Questions on a nanobody and its cystatin-domain target

The target is a cystatin domain-containing protein from the mussel Mytilus, and the binder is a nanobody; residues are numbered sequentially along each chain.

Target sequence: MSKPQIYGGWGPEQRSDADIQALVDNNPQMISLLRAAMNDQVLQVTSLTYRSQVVAGINYVVKVRTQNNEHVLLRIFQPLPGQGQLELVKFKVTEPIPTEF

Starting binder sequence: QVQLVESGGGLVQTGDSLRLSCAASGRTFSTLVMGWFRQAPGKERELVAAISWSGGRTYYADFAKGRFTISRDNAKNMLYLRMSSLKPEDTAVYYCAAGEEYDVKNPYGGFDYWGQGTQVTVSS

The two are predicted to dock like this:
Amino acid sequence: MSKPQIYGGWGPEQRSDADIQALVDNNPQMISLLRAAMNDQVLQVTSLTYRSQVVAGINYVVKVRTQNNEHVLLRIFQPLPGQGQLELVKFKVTEPIPTEF
Amino acid sequence: QVQLVESGGGLVQTGDSLRLSCAASGRTFSTLVMGWFRQAPGKERELVAAISWSGGRTYYADFAKGRFTISRDNAKNMLYLRMSSLKPEDTAVYYCAAGEEYDVKNPYGGFDYWGQGTQVTVSS
């Protein structure tokens, strides 16, 4: 099933897939940044859900879980092909269990 | 909303130690990055120290390294700053601060919640 594309606005929250997991797995600098900011025990993250927004490239908001069950919300920018490298813009630690939804 | 209340300030002498406390409420404390700032009369507010969500990472301004220790107790919703070897130039109002996000290009630049401050005065 192809990912939905929402031009100019944020798309709906969706379950993650292999393509979204690859955003993190193929860009190990994200884990390095999380470790530097959070703790030495962050080794790998599992993507759970995401939203995307088409800009000049793609913005992603990806909810991930560390192997220590910490939930982290990642704001990621993917430039257009050939226009630079994928970049972690900002992130925050969230509650493990949402209080809404 | 996050409410932050500092305590433990006062008048001390050069060379003394002092421990500041900050009680936090209103949000889950473990989802907040915490920091201490200070502002001396006529100067800009400056970061003293910051601490990550779990306490696994700390940052100190150059003037604080080796003299100040930031810590947190997530079970009690408390942030601490232990200051030792105090000098007259440490005289300032000290503020507890909290933020939700870590901006990769400007770490520790995004504190959104602030206490009212506690005065520390170090006499010669």

Structures and effects alike are calculated by computer from how well each modelled interface scores, not measured by experiment, so whether any design really binds is unknown.

The first candidate makes two replacements in the starting design: arginine 57 to glycine in CDR2 and tyrosine 102 to leucine in CDR3. Arg57 lies along the target's helix end, packing against Ala36 to Asn39, with side-chain hydrogen bonds to the backbone of Arg35 and Ala36 and a salt bridge with Asp40. Tyr102 packs against the target's Ala37 and Phe91 and pairs with Phe91 backbone to backbone. What happens?

Prediction: the pair is predicted to be harmful, so the starting design remains the best design so far. Gly57 only grazes the target's Ala36 and Ala37, while Leu102 keeps Phe91 but loses Ala37. A likely reason is that glycine has no side chain to cover the helix.

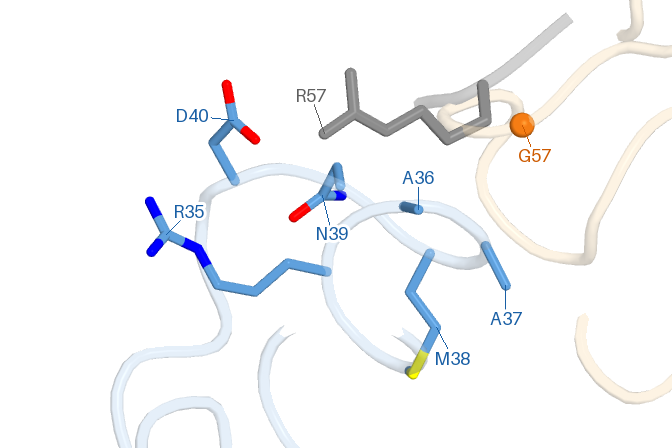
Arginine 57 to glycine beside the target's Arg35 to Asp40, with the old side chain in gray, the new one in orange and target residues in blue. Each close-up shows one of several predicted models, with close polar atoms joined by dashes; some don't hold up in repeat predictions, and the text doesn't count them.

What if the best design so far takes arginine 57 to tryptophan, glutamate 101 to threonine and aspartate 103 to glutamate? Arg57 has the helix contacts just described. In CDR3, Glu101 forms a salt bridge with the target's Lys90 and packs against Lys90 and Lys92, and Asp103 lightly meets Val89 and Lys90.

Prediction: this candidate is predicted to be very harmful and is dropped. The model gives no reliable placement for the new residues, so there are no new contacts to read. Threonine's lack of charge opposite the target's lysines may contribute, but the three replacements cannot be separated.

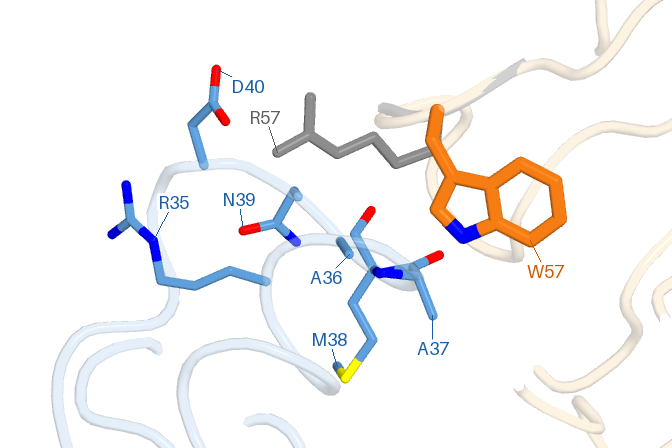
Arginine 57 to tryptophan, laid onto the earlier design's pose, near the target's Arg35 to Asp40.

The next candidate changes threonine 31 to serine in CDR1 and glutamate 101 to phenylalanine in CDR3. Thr31 packs against the target's Thr94, and Glu101 faces Lys90 and Lys92 as before. Does the best design so far gain or lose?

Prediction: it loses heavily; the pair is predicted to be very harmful and is not kept. The binding pose is too uncertain to compare contacts. One plausible reason is that phenylalanine cannot supply the negative charge that glutamate offers the target's lysines.

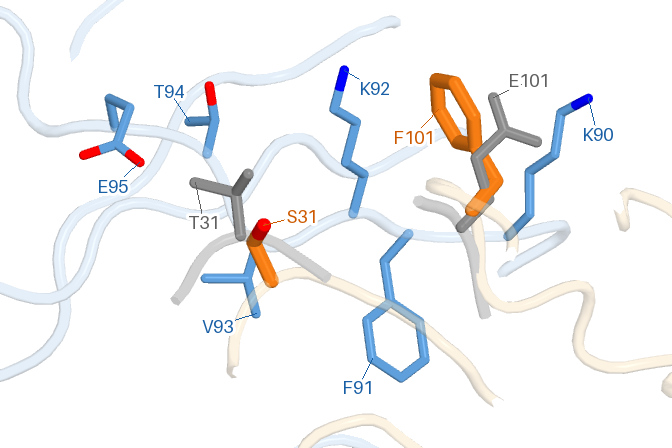
Glutamate 101 to phenylalanine and threonine 31 to serine, with the target's Lys90 to Glu95.

Now glycine 56 becomes proline in CDR2 and tyrosine 102 becomes arginine in CDR3. Gly56 lightly meets the target's Met38 and Asn39; Tyr102 sits against Ala37 and Phe91. How does this candidate compare with the best design so far?

Prediction: far worse. Together the replacements are predicted to be very harmful, and neither is carried forward. No dependable pose emerges. A charged arginine probably suits the nonpolar Ala37 and Phe91 less well than tyrosine does, though proline 56 could also be involved.

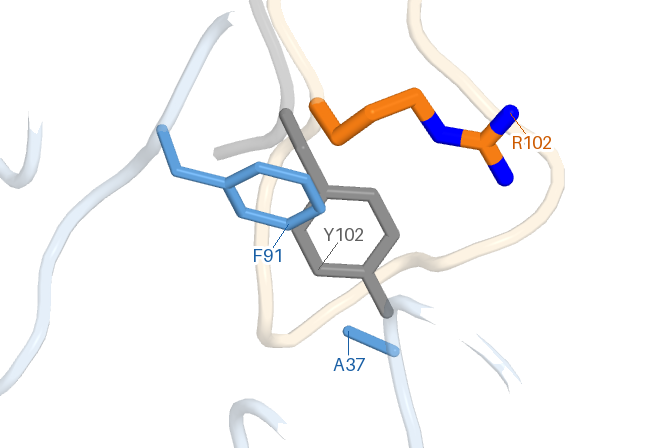
Tyrosine 102 to arginine beside the target's Ala37 and Phe91.

Would arginine 57 to tyrosine, joined by aspartate 103 to phenylalanine, improve the best design so far? Arg57 has its packing, hydrogen bonds and salt bridge at the target's helix end, and Asp103 makes only light contact with Val89 and Lys90.

Prediction: no, this candidate is predicted to be very harmful and is set aside. Yet its contacts can be seen: Tyr57 packs against the target's Ala36 and bonds to it backbone to backbone, Phe103 packs against Lys90, and Ser52 and Ser54 gain contacts with Ala37. Thr31 loses Thr94. These contacts do not explain so large a drop.

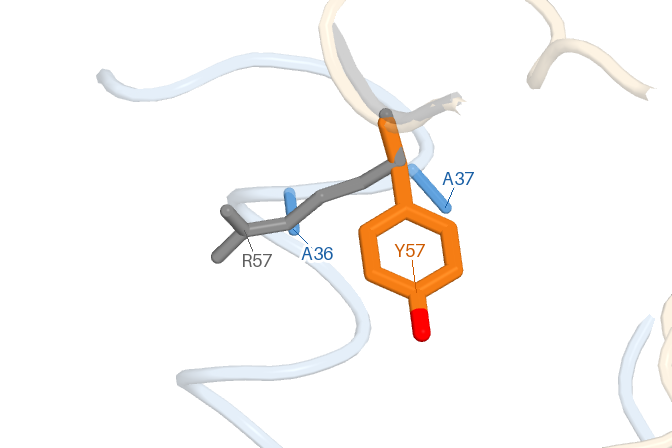
Arginine 57 to tyrosine near the target's Ala36 and Ala37, with the old binder laid onto the new pose.

Two CDR3 replacements come next: glutamate 100 to aspartate and valine 104 to tyrosine. Glu100 forms a salt bridge with the target's Lys92. Val104 packs among Leu33, Leu88, Val89 and Phe91, and pairs with Val89 backbone to backbone. Does the best design so far tolerate them?

Prediction: not as a pair; they are predicted to be very harmful, and the best design so far stands. The model cannot place the loop with any certainty. Tyrosine may be too large for the nonpolar surroundings of valine 104, but the shorter aspartate is not cleared.

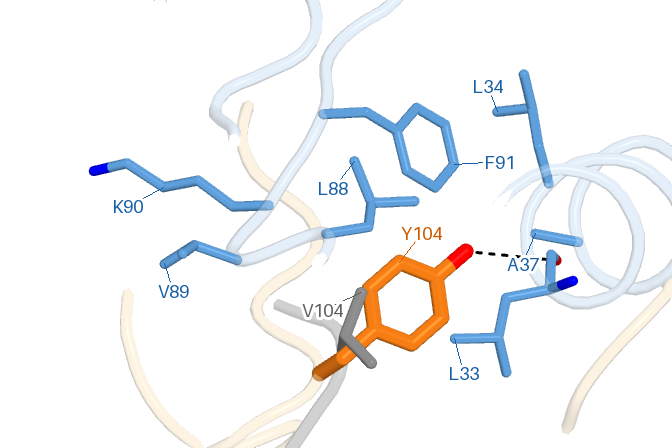
Valine 104 to tyrosine among target residues including Leu33, Leu88, Val89 and Phe91.

A subtler-looking candidate swaps tyrosine 102 for phenylalanine and aspartate 103 for serine. Tyr102 touches the target's Ala37 and Phe91, and Asp103 lightly meets Val89 and Lys90. Is so small a change in shape accepted?

Prediction: these two replacements are predicted to be very harmful, and the best design so far is unchanged. Phenylalanine lacks tyrosine's hydroxyl and serine lacks aspartate's charge, but with no trustworthy pose the contacts cannot say which loss matters.

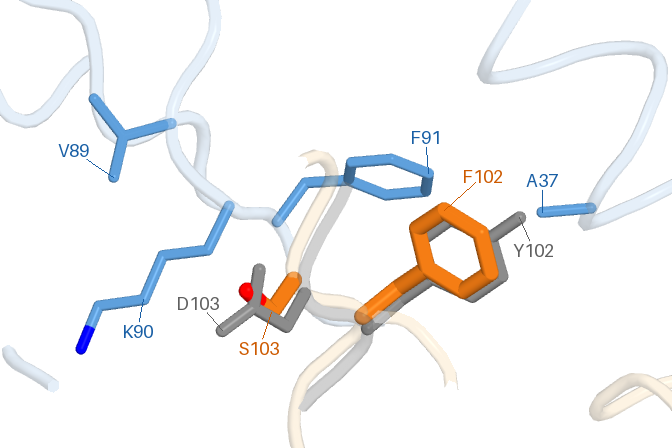
Tyrosine 102 to phenylalanine and aspartate 103 to serine near the target's Ala37, Val89, Lys90 and Phe91.

Consider serine 52 to threonine in CDR2 with tyrosine 102 to asparagine in CDR3. Ser52's side chain hydrogen-bonds to the backbone of the target's Met38, while Tyr102 packs against Ala37 and Phe91. Where does this leave the best design so far?

Prediction: it leaves it in place, since the candidate is predicted to be very harmful. Again the modelled pose is unreliable. Asparagine is small and polar, so it probably covers the target's Phe91 poorly; the part played by threonine 52 is unknown.

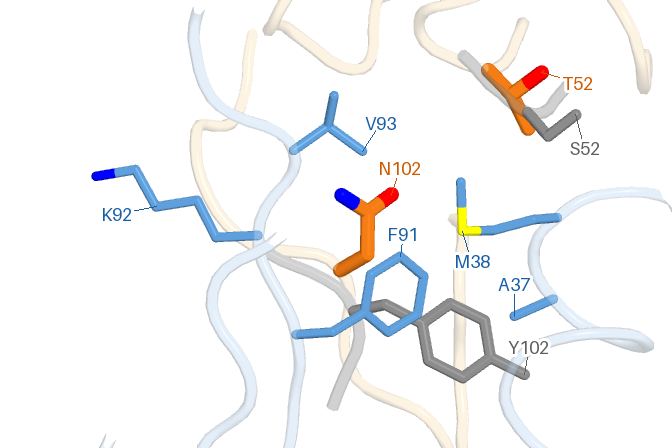
Tyrosine 102 to asparagine and serine 52 to threonine, with target residues including Ala37, Met38 and Phe91.

What follows from glycine 56 to serine, tyrosine 102 to tryptophan and aspartate 103 to lysine? In the best design so far, Gly56 lightly meets the target's Met38 and Asn39, Tyr102 rests on Ala37 and Phe91, and Asp103 lies close to Val89 and Lys90.

Prediction: a large loss. The trio is predicted to be very harmful and is discarded, with no firm pose to inspect. Lysine 103 would bring a positive charge near the target's own Lys90, a likely source of repulsion, although the other two replacements may share the blame.

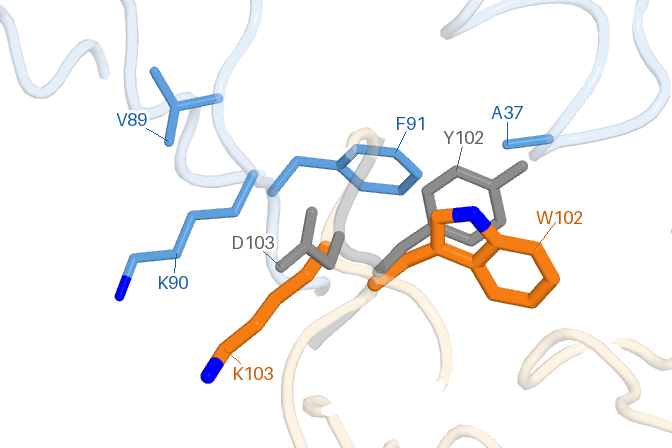
Tyrosine 102 to tryptophan and aspartate 103 to lysine near the target's Ala37, Val89, Lys90 and Phe91.

This candidate replaces arginine 57 with isoleucine, lysine 105 with arginine and tyrosine 108 with phenylalanine. Arg57 has its polar and packing contacts at the target's helix end, Lys105 forms a salt bridge with Glu87, and Tyr108 has no steady contact with the target. Is the best design so far surpassed?

Prediction: yes. The three together are predicted to be helpful, and all are carried forward. Ile57 packs against the target's Ala36 and Ala37, and Arg105 keeps the salt bridge. Ser52 and Trp53 gain contacts with Ala37, while Thr28 and Thr31 lose packing against Glu95 and Thr94. Nonpolar isoleucine plausibly suits the two alanines, but the gain belongs to the set.

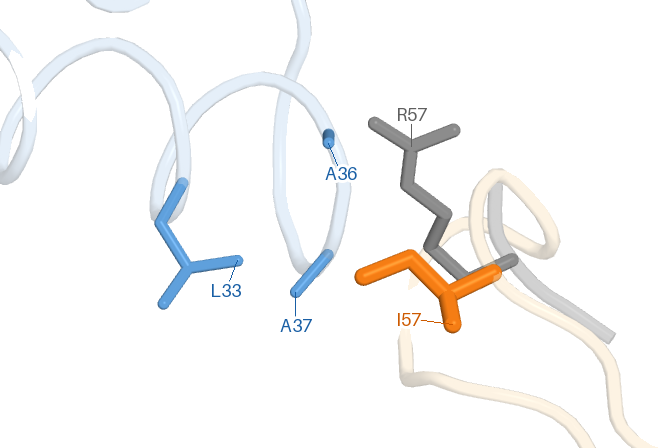
Arginine 57 to isoleucine near the target's Leu33, Ala36 and Ala37, with the old binder laid onto the new pose.

Starting from that new best design so far, glycine 99 becomes serine and glutamate 101 becomes aspartate, both in CDR3. Gly99 has no steady contact with the target; Glu101 has its salt bridge with Lys90 and packs against Lys90 and Lys92. Better, worse or level?

Prediction: better. The pair is predicted to be helpful and is kept. Asp101 still forms the salt bridge with the target's Lys90 but packs only against Lys92, and Ser99 gains no steady contact. The contacts therefore show that the charge is preserved, not why the design improves.

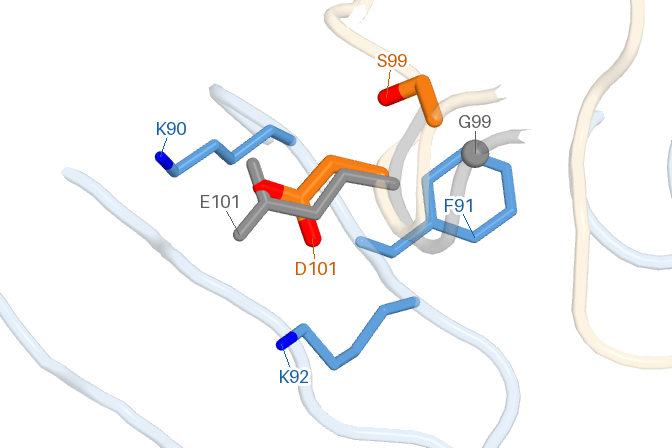
Glutamate 101 to aspartate and glycine 99 to serine near the target's Lys90, Phe91 and Lys92.

Suppose aspartate 101 goes back to glutamate while aspartate 103 becomes valine. Asp101 pairs with the target's Lys90 and packs against Lys92; Asp103 lightly meets Val89 and Lys90. Does the best design so far benefit?

Prediction: no, the combination is predicted to be harmful and is not adopted. Glu101 recovers packing against Lys90 and keeps the salt bridge, and Val103 now packs against Lys90 too. More contact does not mean a better prediction here; valine's loss of negative charge near that lysine may be the cost.

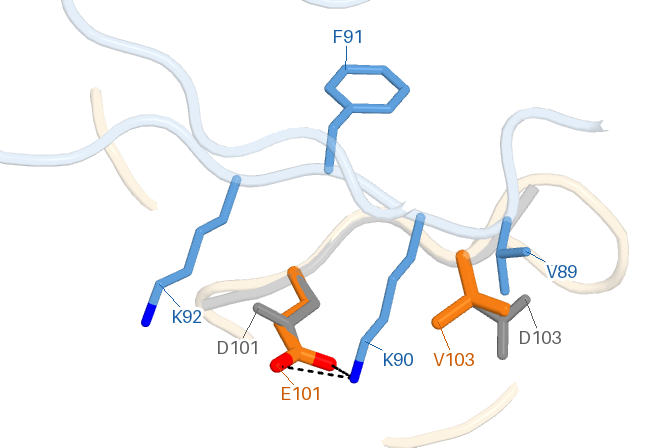
Aspartate 101 to glutamate and aspartate 103 to valine near the target's Val89 to Lys92.

Serine 54 to threonine in CDR2 is paired with aspartate 103 to arginine in CDR3. Ser54 packs against the target's Met38 and bonds to Ala37's backbone through both its side chain and its own backbone. Asp103 sits lightly by Val89 and Lys90. Does the best design so far hold up?

Prediction: the pair is predicted to be very harmful and goes no further. The pose is too doubtful to give new contacts. As with lysine at 103, arginine would probably set a positive charge against the target's Lys90; threonine 54 remains untested alone.

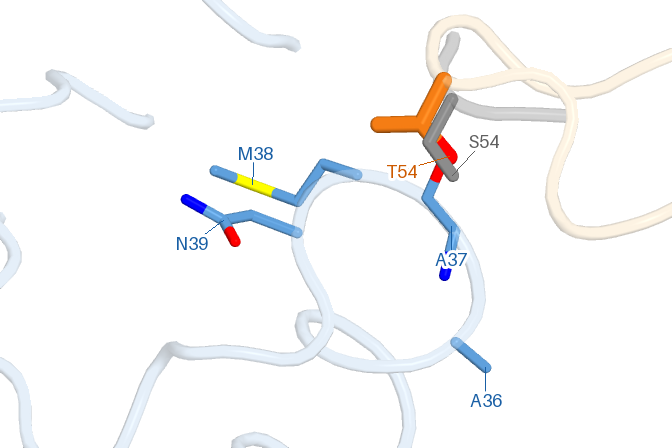
Serine 54 to threonine, laid onto the earlier design's pose, near the target's Ala36 to Asn39.

Three replacements now go into the best design so far: threonine 31 to methionine, aspartate 101 to leucine and tyrosine 102 to histidine. Thr31 grazes the target's Val93 and Glu95, Asp101 has its salt bridge with Lys90 and packing against Lys92, and Tyr102 packs against Leu33 and Phe91. What is the verdict?

Prediction: very harmful, by a wide margin, is how this candidate is predicted to turn out, and nothing is retained. No confident placement is available. Leucine 101 removes the charge that meets the target's Lys90, a reasonable suspect among three.

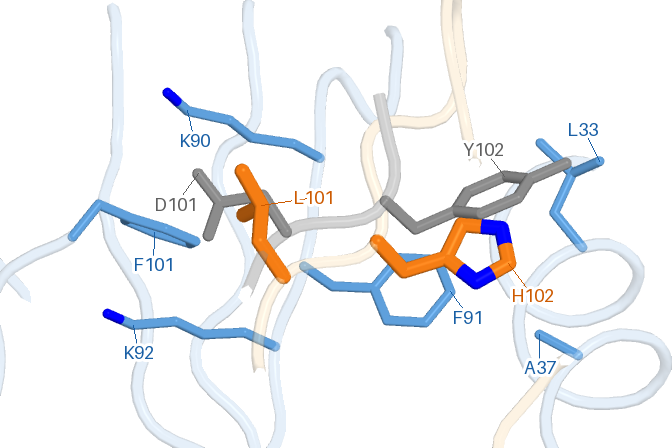
Aspartate 101 to leucine and tyrosine 102 to histidine, with target residues including Leu33, Lys90, Phe91 and Lys92.

Can phenylalanine 29 to tryptophan in CDR1, with aspartate 101 to glutamate in CDR3, change the picture? Phe29 has no steady contact with the target, and Asp101 has its salt bridge with Lys90 and packing against Lys92.

Prediction: it can. The pair is predicted to be helpful and becomes the best design so far. Trp29 packs against the target's Val93, Thr94, Glu95 and Pro96, and Glu101 packs against both lysines while keeping its salt bridge. Leu32 gains Met38 and Phe91, though Thr28 loses a hydrogen bond to Glu95 and Trp53 gives up some packing. Tryptophan's larger aromatic surface likely helps it reach the strand end.

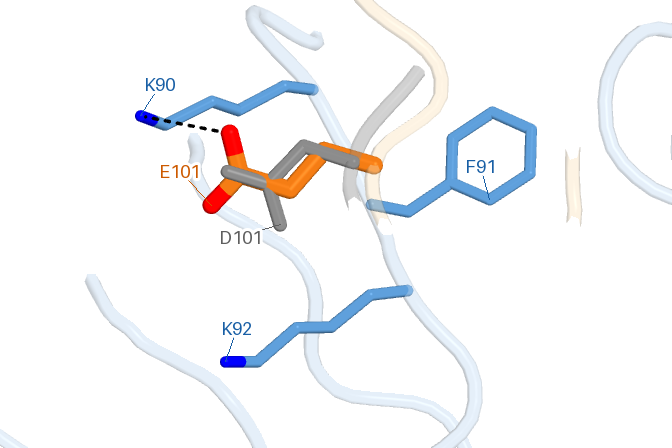
Aspartate 101 to glutamate near the target's Lys90, Phe91 and Lys92.

In CDR3, valine 104 becomes isoleucine and arginine 105 becomes glutamate. Val104 packs among the target's Leu33, Leu88, Val89 and Phe91 and pairs with Val89's backbone; Arg105 forms a salt bridge with Glu87. How does the best design so far respond?

Prediction: badly. The candidate is predicted to be very harmful and is rejected. Ile104 retains every listed contact of valine, whereas Glu105 places a negative charge close to the target's Glu87. Repulsion between them is the likelier reason, though the two replacements are not tested apart.

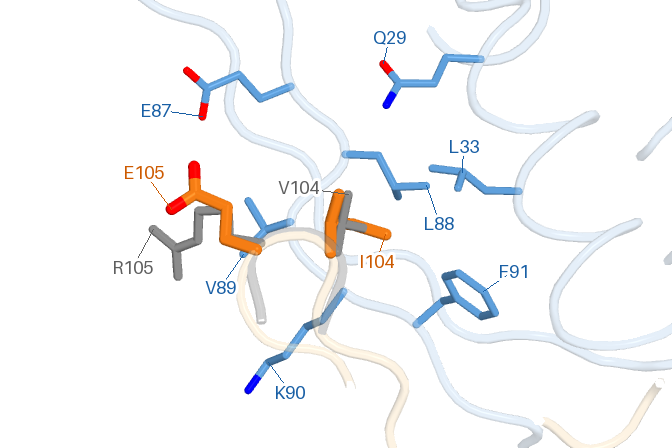
Valine 104 to isoleucine and arginine 105 to glutamate near target residues including Glu87, Leu88 and Val89.

Serine 54 to tyrosine and glycine 56 to glutamine both fall in CDR2. Ser54's side chain hydrogen-bonds to the backbone of the target's Ala36 and Ala37, its backbone pairs with Ala37, and it packs against Met38; Gly56 grazes Ala36. Is the best design so far improved?

Prediction: this candidate is predicted to be harmful, and both replacements are left out. Tyr54 packs only against the target's Asn39, and Trp53 loses its backbone bond with Ala37. Gln56 does gain packing and a side-chain hydrogen bond at Met38. The loss of serine's hydrogen bonds probably outweighs that gain.

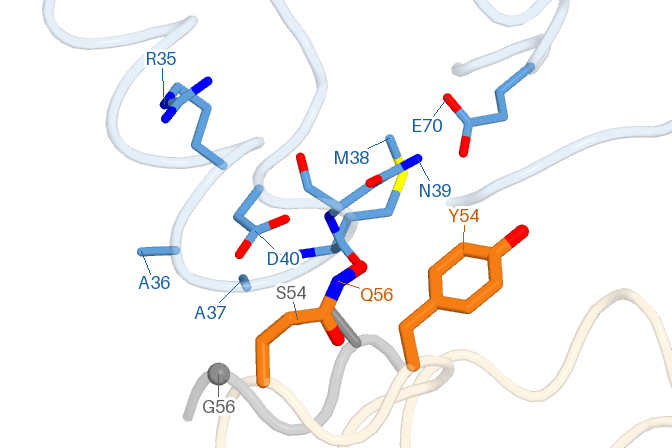
Serine 54 to tyrosine and glycine 56 to glutamine, with target residues including Ala36 to Asn39.

What about serine 54 to isoleucine, glutamate 100 to proline and aspartate 103 to isoleucine? Ser54 has the same hydrogen bonds and packing at the target's helix. Glu100 lightly meets Phe91 and Lys92, and Asp103 lightly meets Val89 and Lys90.

Prediction: the trio is predicted to be harmful, so the best design so far is retained. Ile54 packs against the target's Ala36, Ala37 and Met38 and keeps the backbone pairing, but its nonpolar side chain cannot hydrogen-bond, a probable cost. Ile103 packs against Lys90, Pro100 touches lightly, and Trp29 loses Thr94.

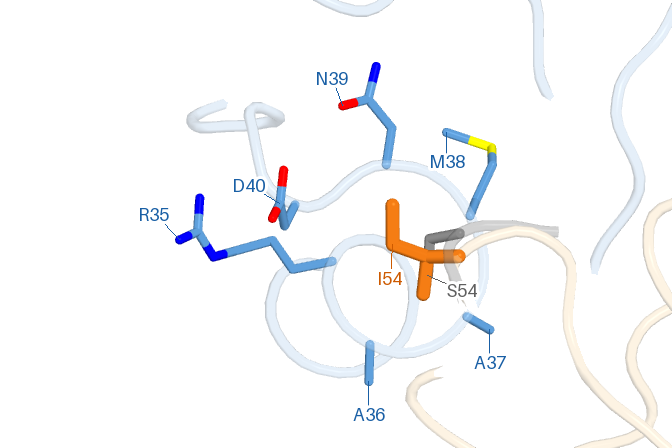
Serine 54 to isoleucine beside the target's Arg35 to Asp40.

Leucine 32 to isoleucine in CDR1 joins arginine 105 to glutamine in CDR3. Leu32 packs against the target's Met38, Phe91, Lys92 and Val93, and Arg105 has its salt bridge with Glu87. Does the best design so far change?

Prediction: hardly at all. The two are predicted to be harmless, but with no gain they are not carried forward. Ile32 keeps Met38 and Phe91, Gln105 only brushes the target's Val89, and Tyr102 gains Leu33. Neutral glutamine loses the salt bridge without adding repulsion, which may be why little changes.

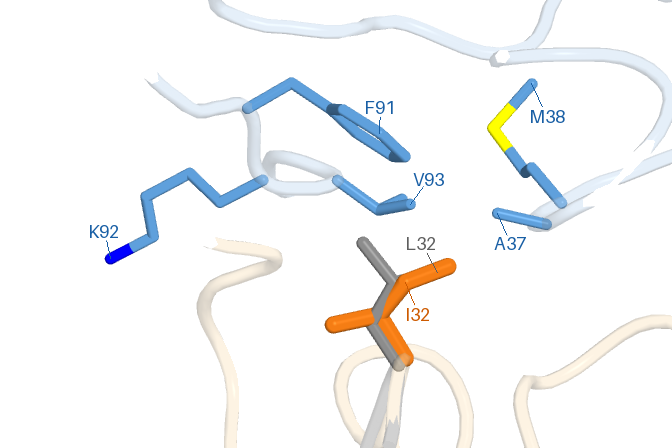
Leucine 32 to isoleucine near the target's Ala37, Met38, Phe91, Lys92 and Val93.

The overall best is therefore the candidate that brought in tryptophan 29, predicted to be far better than the starting design. It differs from the start by tryptophan 29, isoleucine 57, serine 99, arginine 105 and phenylalanine 108; position 101 is glutamate again.

Final binder sequence: QVQLVESGGGLVQTGDSLRLSCAASGRTWSTLVMGWFRQAPGKERELVAAISWSGGITYYADFAKGRFTISRDNAKNMLYLRMSSLKPEDTAVYYCAASEEYDVRNPFGGFDYWGQGTQVTVSS

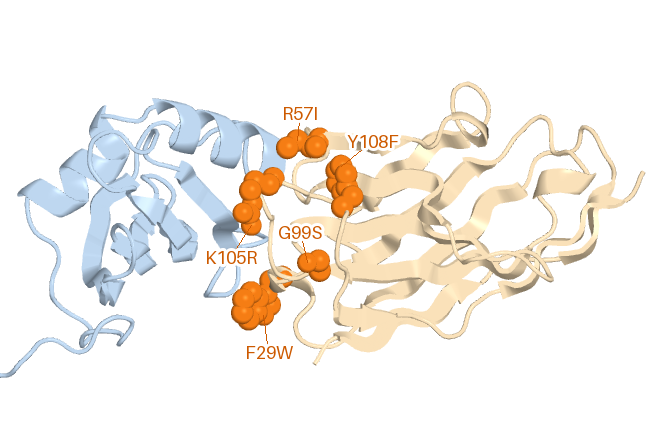
The whole final complex, with the target in pale blue, the binder in pale orange and the side chains that differ from the start as orange spheres.

What does this target want from a binder? The predictions favor a CDR3 that runs along the target's strand from Glu87 to Val93. Position 101 needs a negative charge for Lys90: aspartate and glutamate both appear in helpful candidates, while threonine, phenylalanine and leucine appear only in very harmful ones. Tyrosine 102 is best kept, since all six substitutes come in harmful candidates, though always with partners. Aspartate 103 is also best kept; even glutamate fares badly in company, so charge alone does not explain it. Valine 104 fits a nonpolar patch, and its substitutes are untested alone. At 105, a positive charge suits Glu87, neutral glutamine seems tolerable, and a negative charge is best avoided.

Against the helix end, the predictions favor small, hydrogen-bonding serine at 54 and compact, nonpolar isoleucine at 57, where glycine, tryptophan and tyrosine all sit in harmful candidates. Serine 52 and glycine 56 are safest unchanged, on thinner evidence. In CDR1, tryptophan at 29 covers the strand end and the loop after it, and a nonpolar leucine or isoleucine serves at 32. Because every candidate combines replacements, these remain leanings to test one position at a time.